# Single-residue replacements in a nanobody directed at FlgA

The nanobody covered a largely nonpolar surface of strands and adjoining loops on the flagella basal body P-ring formation protein FlgA from Burkholderiaceae. All structures and changes in binding described here were predicted, and none was measured.

Target sequence: MQGTYYVAARALSPGEVLTAADLVAHDGDLTQLPLAIITDPGQAVGGTSLVRVAAGLPLRQDMLRSASSVTIGQTVRVVAAGKGFTISSEGSVMNNAGPGQQVRVRLAAGQIVTAVVKDSGTVEIPL

Starting nanobody: QVKLEESGGGLVQAGGSLRLSCAASGRTSSIRVMGWFRQTPGKERELVAAIVVRVNFAHYADSVKGRFTISRDNAKSTVYLQMNSLKPEDTAVYYCAAYQKRDNSTYWGPGTQVTVSS

The predicted pose of the binder on its target:
Amino acid sequence: MQGTYYVAARALSPGEVLTAADLVAHDGDLTQLPLAIITDPGQAVGGTSLVRVAAGLPLRQDMLRSASSVTIGQTVRVVAAGKGFTISSEGSVMNNAGPGQQVRVRLAAGQIVTAVVKDSGTVEIPL
Amino acid sequence: QVKLEESGGGLVQAGGSLRLSCAASGRTSSIRVMGWFRQTPGKERELVAAIVVRVNFAHYADSVKGRFTISRDNAKSTVYLQMNSLKPEDTAVYYCAAYQKRDNSTYWGPGTQVTVSS
């Protein structure tokens, strides 16, 4: 199966935030590459490298923390919405989680709630 | 078929306190949010405070943060609004509202007048 995948334009250290300039598009046979290979630059741009990546190495999703992820200790907006109600507050993240994953959040009043990550700044309590 | 009944409104001097109550009756098991709105003549209703029933997650309008506290009694299907440090600007009709997930509808109480004198 032919397609586009992305390699590191330069060596990346753990903790570095990727920009579009850090990706080089390559065309090739995707069946010869790991299943988690990055095929969409949106999967990588704004993300943080979790590991050292050599220049030219094909980028995999497991090498990166998504730009839309939340991390332990981070302050986030906690939201809920119903008909006529838009509710928000702030909370502190208690576990690392990516978009669509569950996250535990400590609210300012001290309660712990379970929410779903929407993006790097927002989690939602489902009603 | 949710009915809401407010109580606790009245006249109070600026700096004073009031506690509003709202009792829900009927098919209350699908209520997911309860809260308080207020309305002054000529203005749209504005959300004052709301609480997500199962998790006690609360929201407050900026104008009331630090002065008002919403709370809930799970056993009675009742929410309260403790209003402290009241200002003349808080004068309004206060309405209880409840969002029911079962029918995706919000139910309203008849309202209770709060008047804060200078």

Residues were numbered sequentially along each chain, without an antibody numbering scheme. Each candidate carried one replacement in the nanobody and was compared with the reference, the best design up to that point.

## p.Asn56Gly

Asn56 in CDR2, whose backbone formed a hydrogen bond with FlgA Gln111, was replaced by glycine. The modelled interaction stayed about as strong, and the reference was kept. Gly56 only grazed Gln111, suggesting that neither the side chain nor that bond contributed much.

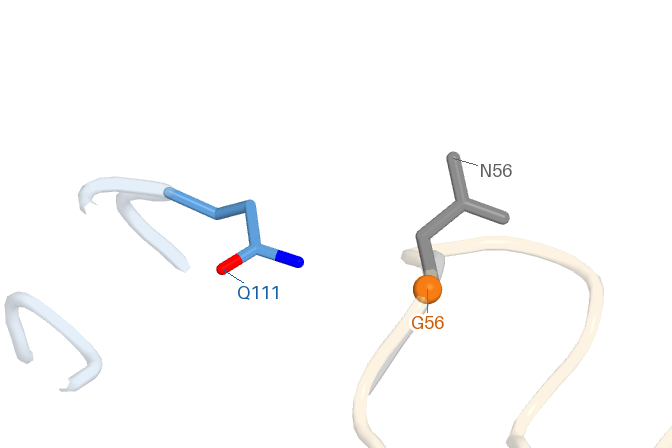
The p.Asn56Gly site, with the old residue in gray, the new one in orange and target residue Gln111 in blue. In every panel, a dashed line is a polar contact in that particular model; the text follows the consensus of the predictions, so the two can differ.

## p.Ala97Glu

Glutamate replaced CDR3 Ala97, which rested against FlgA Phe85. The candidate was predicted to bind worse and was dropped. Glu97 hardly met Phe85, and nanobody Phe37, Leu47 and Ala50 all lost contact with the ring. A carboxylate, which is costly to remove from water, was probably ill suited to these nonpolar surroundings.

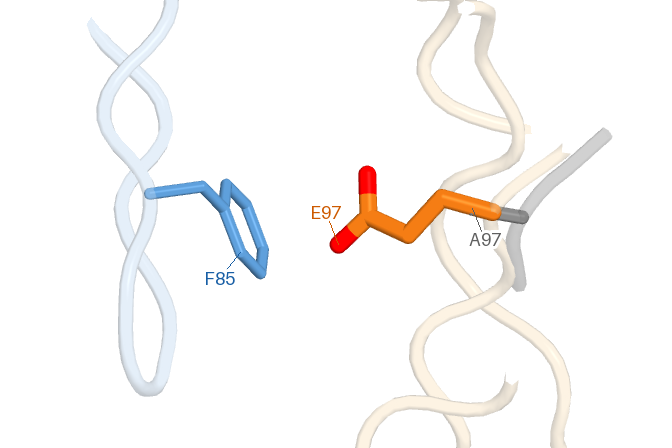
Replacement p.Ala97Glu beside target Phe85.

## p.Val33Ile

Val33 in CDR1 lay against FlgA Phe85, Ile87 and Leu127 and was lengthened to isoleucine. This candidate came out ahead in the prediction and became the reference. Ile33 kept the same partners, while nanobody Val52 lost contact with Leu127. The added carbon may have filled the space among these hydrophobic side chains more completely.

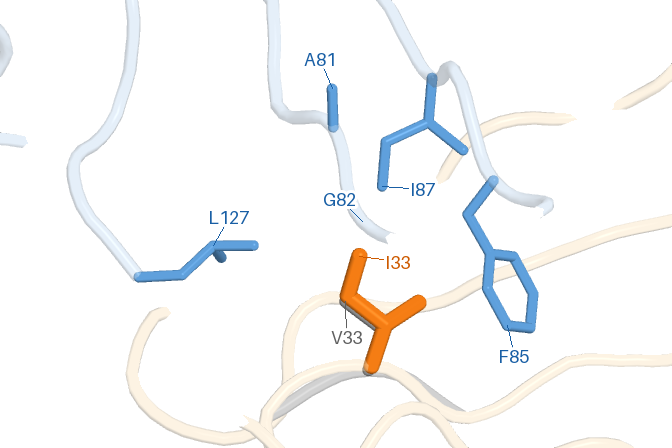
Replacement p.Val33Ile among target Ala81, Gly82, Phe85, Ile87 and Leu127.

## p.Asn56Tyr

In the design now carrying Ile33, tyrosine replaced Asn56, the backbone hydrogen-bond partner of FlgA Gln111. Predicted binding was essentially unchanged, so asparagine stayed. Tyr56 lacked the bond and only brushed target Leu107 and Gln111. With glycine and tyrosine both tolerated, side-chain size seemed to matter little here.

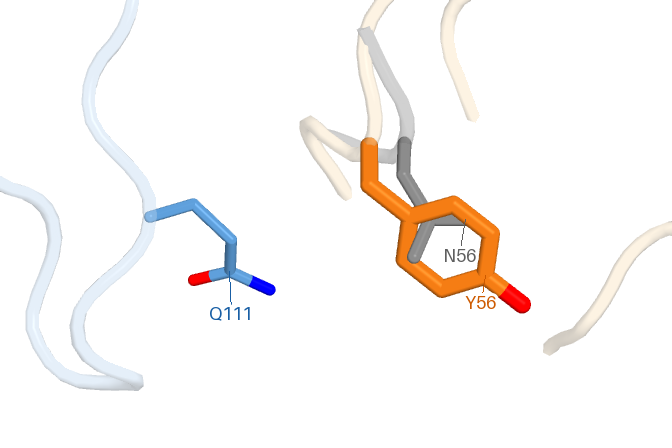
Replacement p.Asn56Tyr near target Gln111.

## p.Ser105Glu

Ser105 in CDR3 had no consistent contact with FlgA and was changed to glutamate. The candidate came out level in the prediction and was not adopted. Glu105 did form a salt bridge with target Lys83, but competition from water may have offset the attraction, as it often does for exposed ion pairs.

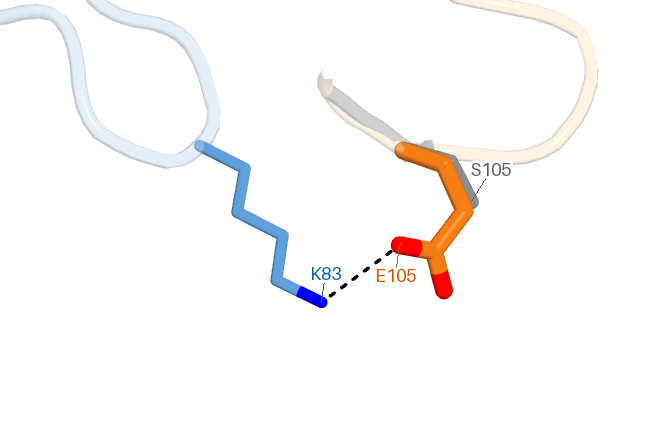
Replacement p.Ser105Glu with target Lys83.

## p.Tyr99Leu

Leucine took the place of CDR3 Tyr99, which spanned FlgA Gly82, Lys83, Phe85 and Leu127. The modelled interaction got weaker, and tyrosine was retained. Leu99 still met Gly82, Lys83 and Phe85 but no longer Leu127. The shorter, branched side chain apparently could not bridge to the end of the target chain as the flat ring had.

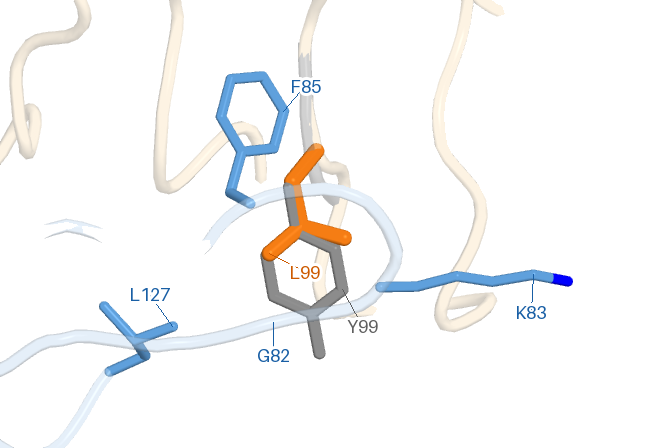
Replacement p.Tyr99Leu among target Gly82, Lys83, Phe85 and Leu127.

## p.Ala98Met

Ala98 in CDR3, in marginal contact with FlgA Phe85, became methionine. The replacement was predicted to be harmless but no help, and was set aside. Met98 engaged Phe85 no more closely, so its extra length probably lay outside the interface. Nanobody Phe57 lost contact with target Val78 and Ser88 at no evident cost.

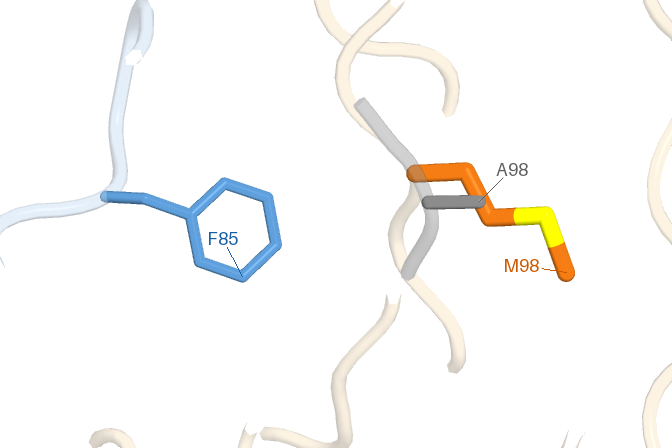
Replacement p.Ala98Met near target Phe85.

## p.Phe57Gly

Phe57 in CDR2 covered FlgA Val78, Ala80, Ile87, Ser88, Ser89, Leu107 and Ile125 and was reduced to glycine. This was predicted to impair binding, and the reference stood. Gly57 made only glancing contact with target Leu107 and Gln111, and nanobody Val55 parted from Ile125. Removing the side chain presumably left a broad, mostly hydrophobic patch uncovered.

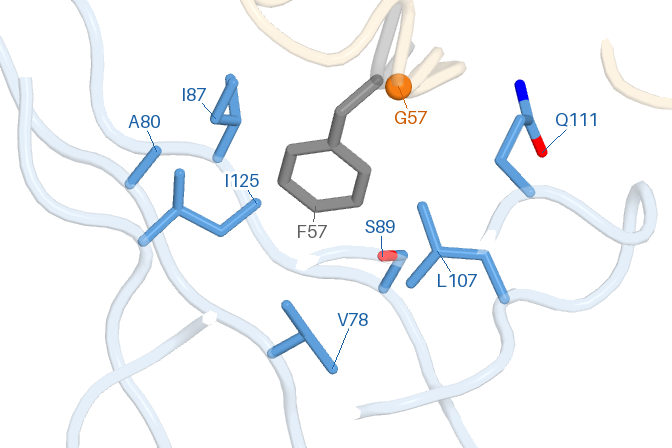
Replacement p.Phe57Gly with target Val78, Ala80, Ile87, Ser89, Leu107, Gln111 and Ile125.

## p.Gly35Arg

Arginine was introduced at CDR1 Gly35, which scarcely reached FlgA Phe85. The candidate was predicted to bind about as well as the reference and was not carried forward. Arg35 lay against Phe85, while nanobody Phe37, Leu47 and Ala50 lost that contact and Asn104 settled against target Lys83. The new packing may have roughly compensated for the old.

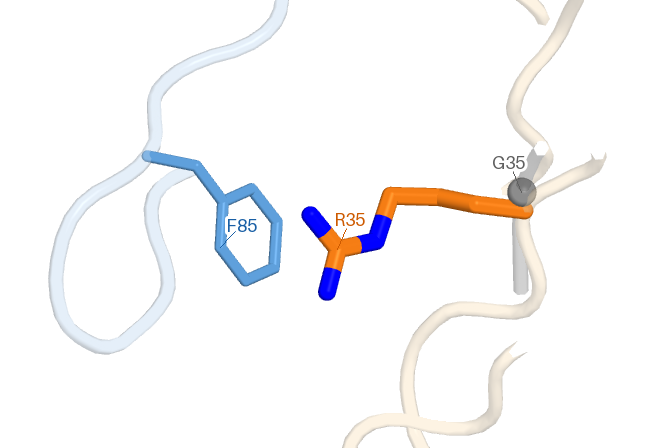
Replacement p.Gly35Arg beside target Phe85.

## p.Asn104Gln

Asn104 in CDR3, which skimmed FlgA Lys83, was extended to glutamine. The prediction showed no appreciable difference, and the reference remained. Gln104 touched Lys83 just as lightly, so the longer amide seemed to offer nothing new.

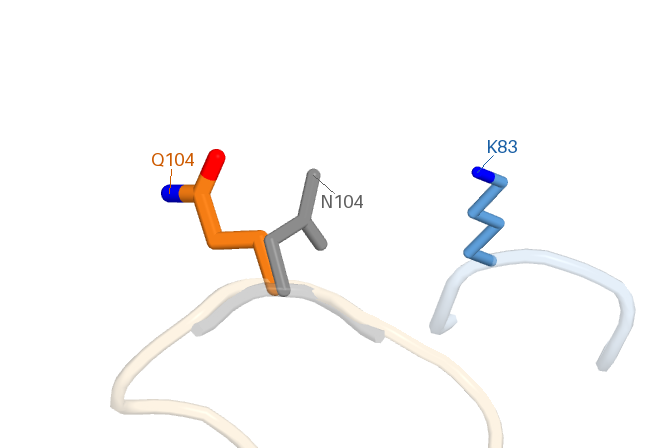
Replacement p.Asn104Gln near target Lys83.

## p.Ala97Met

Methionine replaced Ala97, a direct neighbour of FlgA Phe85. The modelled interaction held steady, and alanine was kept. Met97 maintained contact with the ring, whereas nanobody Leu47 and Ala50 lost it. In CDR2, Val55 left target Ile125 and Asn56 gained packing against Gln111. Tolerance of this long, uncharged residue suggested that the earlier glutamate had been penalized more for charge than for size.

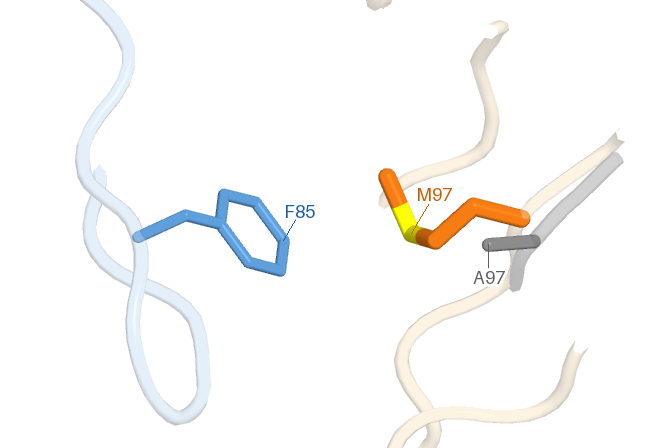
Replacement p.Ala97Met beside target Phe85.

## p.Ala50Val

Ala50 in CDR2 sat against FlgA Phe85 and Ile87 and was enlarged to valine. The candidate came out behind in the prediction and was discarded. Val50 kept both partners, but nanobody Leu47 lost Phe85, and Phe57 lost target Val78 and Ser88. Those losses had been tolerated in other candidates, so they did not explain the result alone. Crowding by the branched side chain was one possible cause.

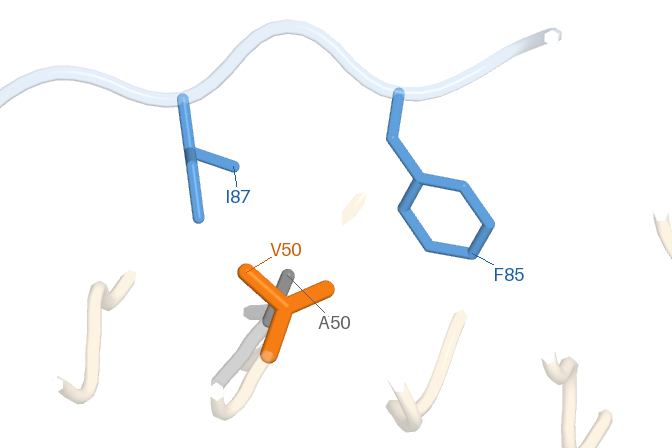
Replacement p.Ala50Val with target Phe85 and Ile87.

## p.Tyr99Trp

Tyr99, in contact with FlgA Gly82, Lys83, Phe85 and Leu127, was exchanged for tryptophan. The replacement was predicted to be neutral and was not retained. Trp99 reached the same residues, while nanobody Ile33 picked up target Ala81 and Val52 regained Leu127. The larger ring appeared to do the same bridging job, with no net benefit from the added contacts.

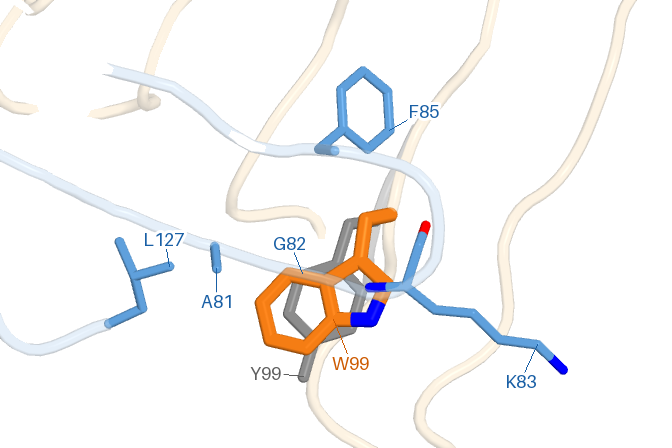
Replacement p.Tyr99Trp among target Ala81, Gly82, Lys83, Phe85 and Leu127.

## p.Arg32Tyr

Arg32 in CDR1, which leaned on FlgA Leu127, was replaced by tyrosine. This was predicted to be harmful, and arginine stayed. Tyr32 still touched Leu127 and added a hydrogen bond to the backbone of target Ile125, while nanobody Ile33 gained Ala81. However, Ile33 and Tyr99 both lost Leu127, and nanobody Lys101 lost its hydrogen bond to that residue's backbone. The disruption around Leu127 probably outweighed the gains.

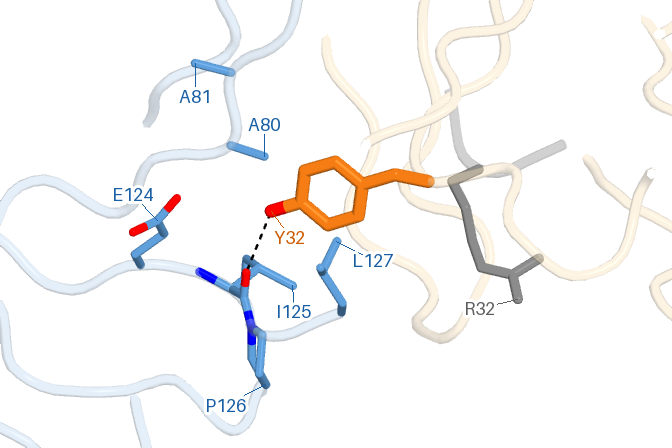
Replacement p.Arg32Tyr with target Ala80, Ala81, Glu124, Ile125, Pro126 and Leu127.

## p.Phe57Met

Methionine replaced Phe57, which lay across FlgA Val78, Ala80, Ile87, Ser88, Ser89, Leu107 and Ile125. The modelled interaction got stronger, and the candidate became the reference. Of those partners, Met57 kept only Val78, Ser89, Leu107 and Ile125. Nanobody Val55 lost Ile125 but gained a backbone hydrogen bond to target Gln111. A flexible hydrophobic chain may have fitted the patch more comfortably than a rigid ring, letting the neighbouring backbone settle against the target.

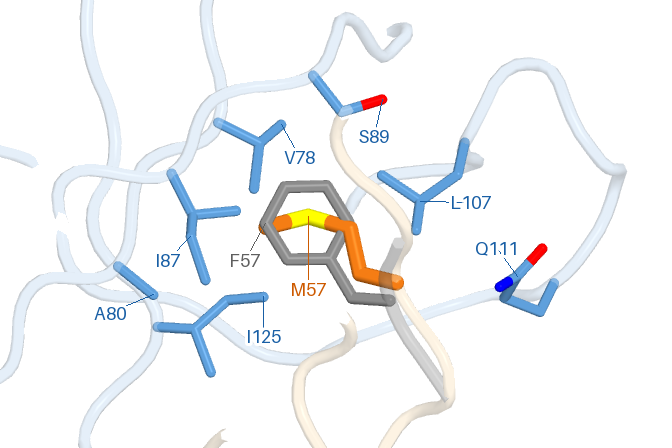
Replacement p.Phe57Met with target Val78, Ala80, Ile87, Ser89, Leu107, Gln111 and Ile125.

## p.Tyr99Phe

With Ile33 and Met57 in place, phenylalanine replaced Tyr99, which still contacted FlgA Gly82, Lys83, Phe85 and Leu127. The candidate was predicted to bind about equally well, leaving the reference unchanged. Phe99 preserved all these contacts, implying that the ring mattered more than the hydroxyl group.

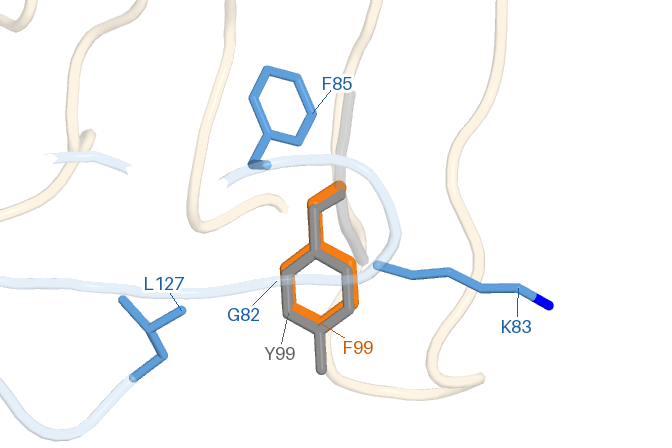
Replacement p.Tyr99Phe among target Gly82, Lys83, Phe85 and Leu127.

## p.Val33Ile with p.Phe57Met

The best design overall carried p.Val33Ile and p.Phe57Met. It was predicted to bind far better than the starting nanobody, although its interface was modelled with only moderate confidence.

Final nanobody: QVKLEESGGGLVQAGGSLRLSCAASGRTSSIRIMGWFRQTPGKERELVAAIVVRVNMAHYADSVKGRFTISRDNAKSTVYLQMNSLKPEDTAVYYCAAYQKRDNSTYWGPGTQVTVSS

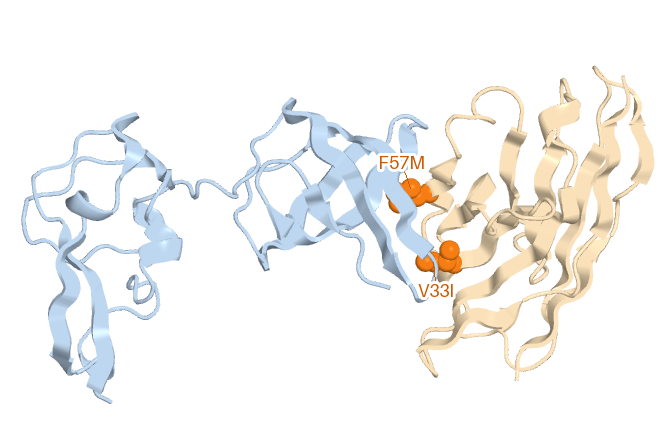
The final complex, with FlgA in pale blue, the nanobody in pale orange and the side chains introduced by p.Val33Ile and p.Phe57Met as orange spheres.

The predictions favored well-fitted hydrophobic side chains on two adjoining parts of FlgA. Around target Phe85, Ile87 and Leu127, they preferred isoleucine to valine at nanobody position 33, together with an aromatic ring at position 99, where tyrosine, phenylalanine and tryptophan served about equally. Over target Val78, Leu107 and Ile125, they called for a substantial nonpolar side chain at position 57, with methionine ahead of phenylalanine. Nanobody Phe37, Leu47, Ala50 and Ala97 completed the enclosure of Phe85, while Arg32 and Lys101 flanked Leu127. Nanobody His59, Lys101 and Thr106 formed hydrogen bonds to the target backbone, although their importance was not tested.

The predictions disfavored glutamate at nanobody position 97, valine at 50, glycine at 57, leucine at 99 and tyrosine at 32. The replacements tried at positions 35, 56, 98, 104 and 105 made little difference, even when one added a salt bridge. Overall, the models favored keeping target Phe85 and Leu127 surrounded, and appeared to reward the fit of a side chain more than the addition of contacts.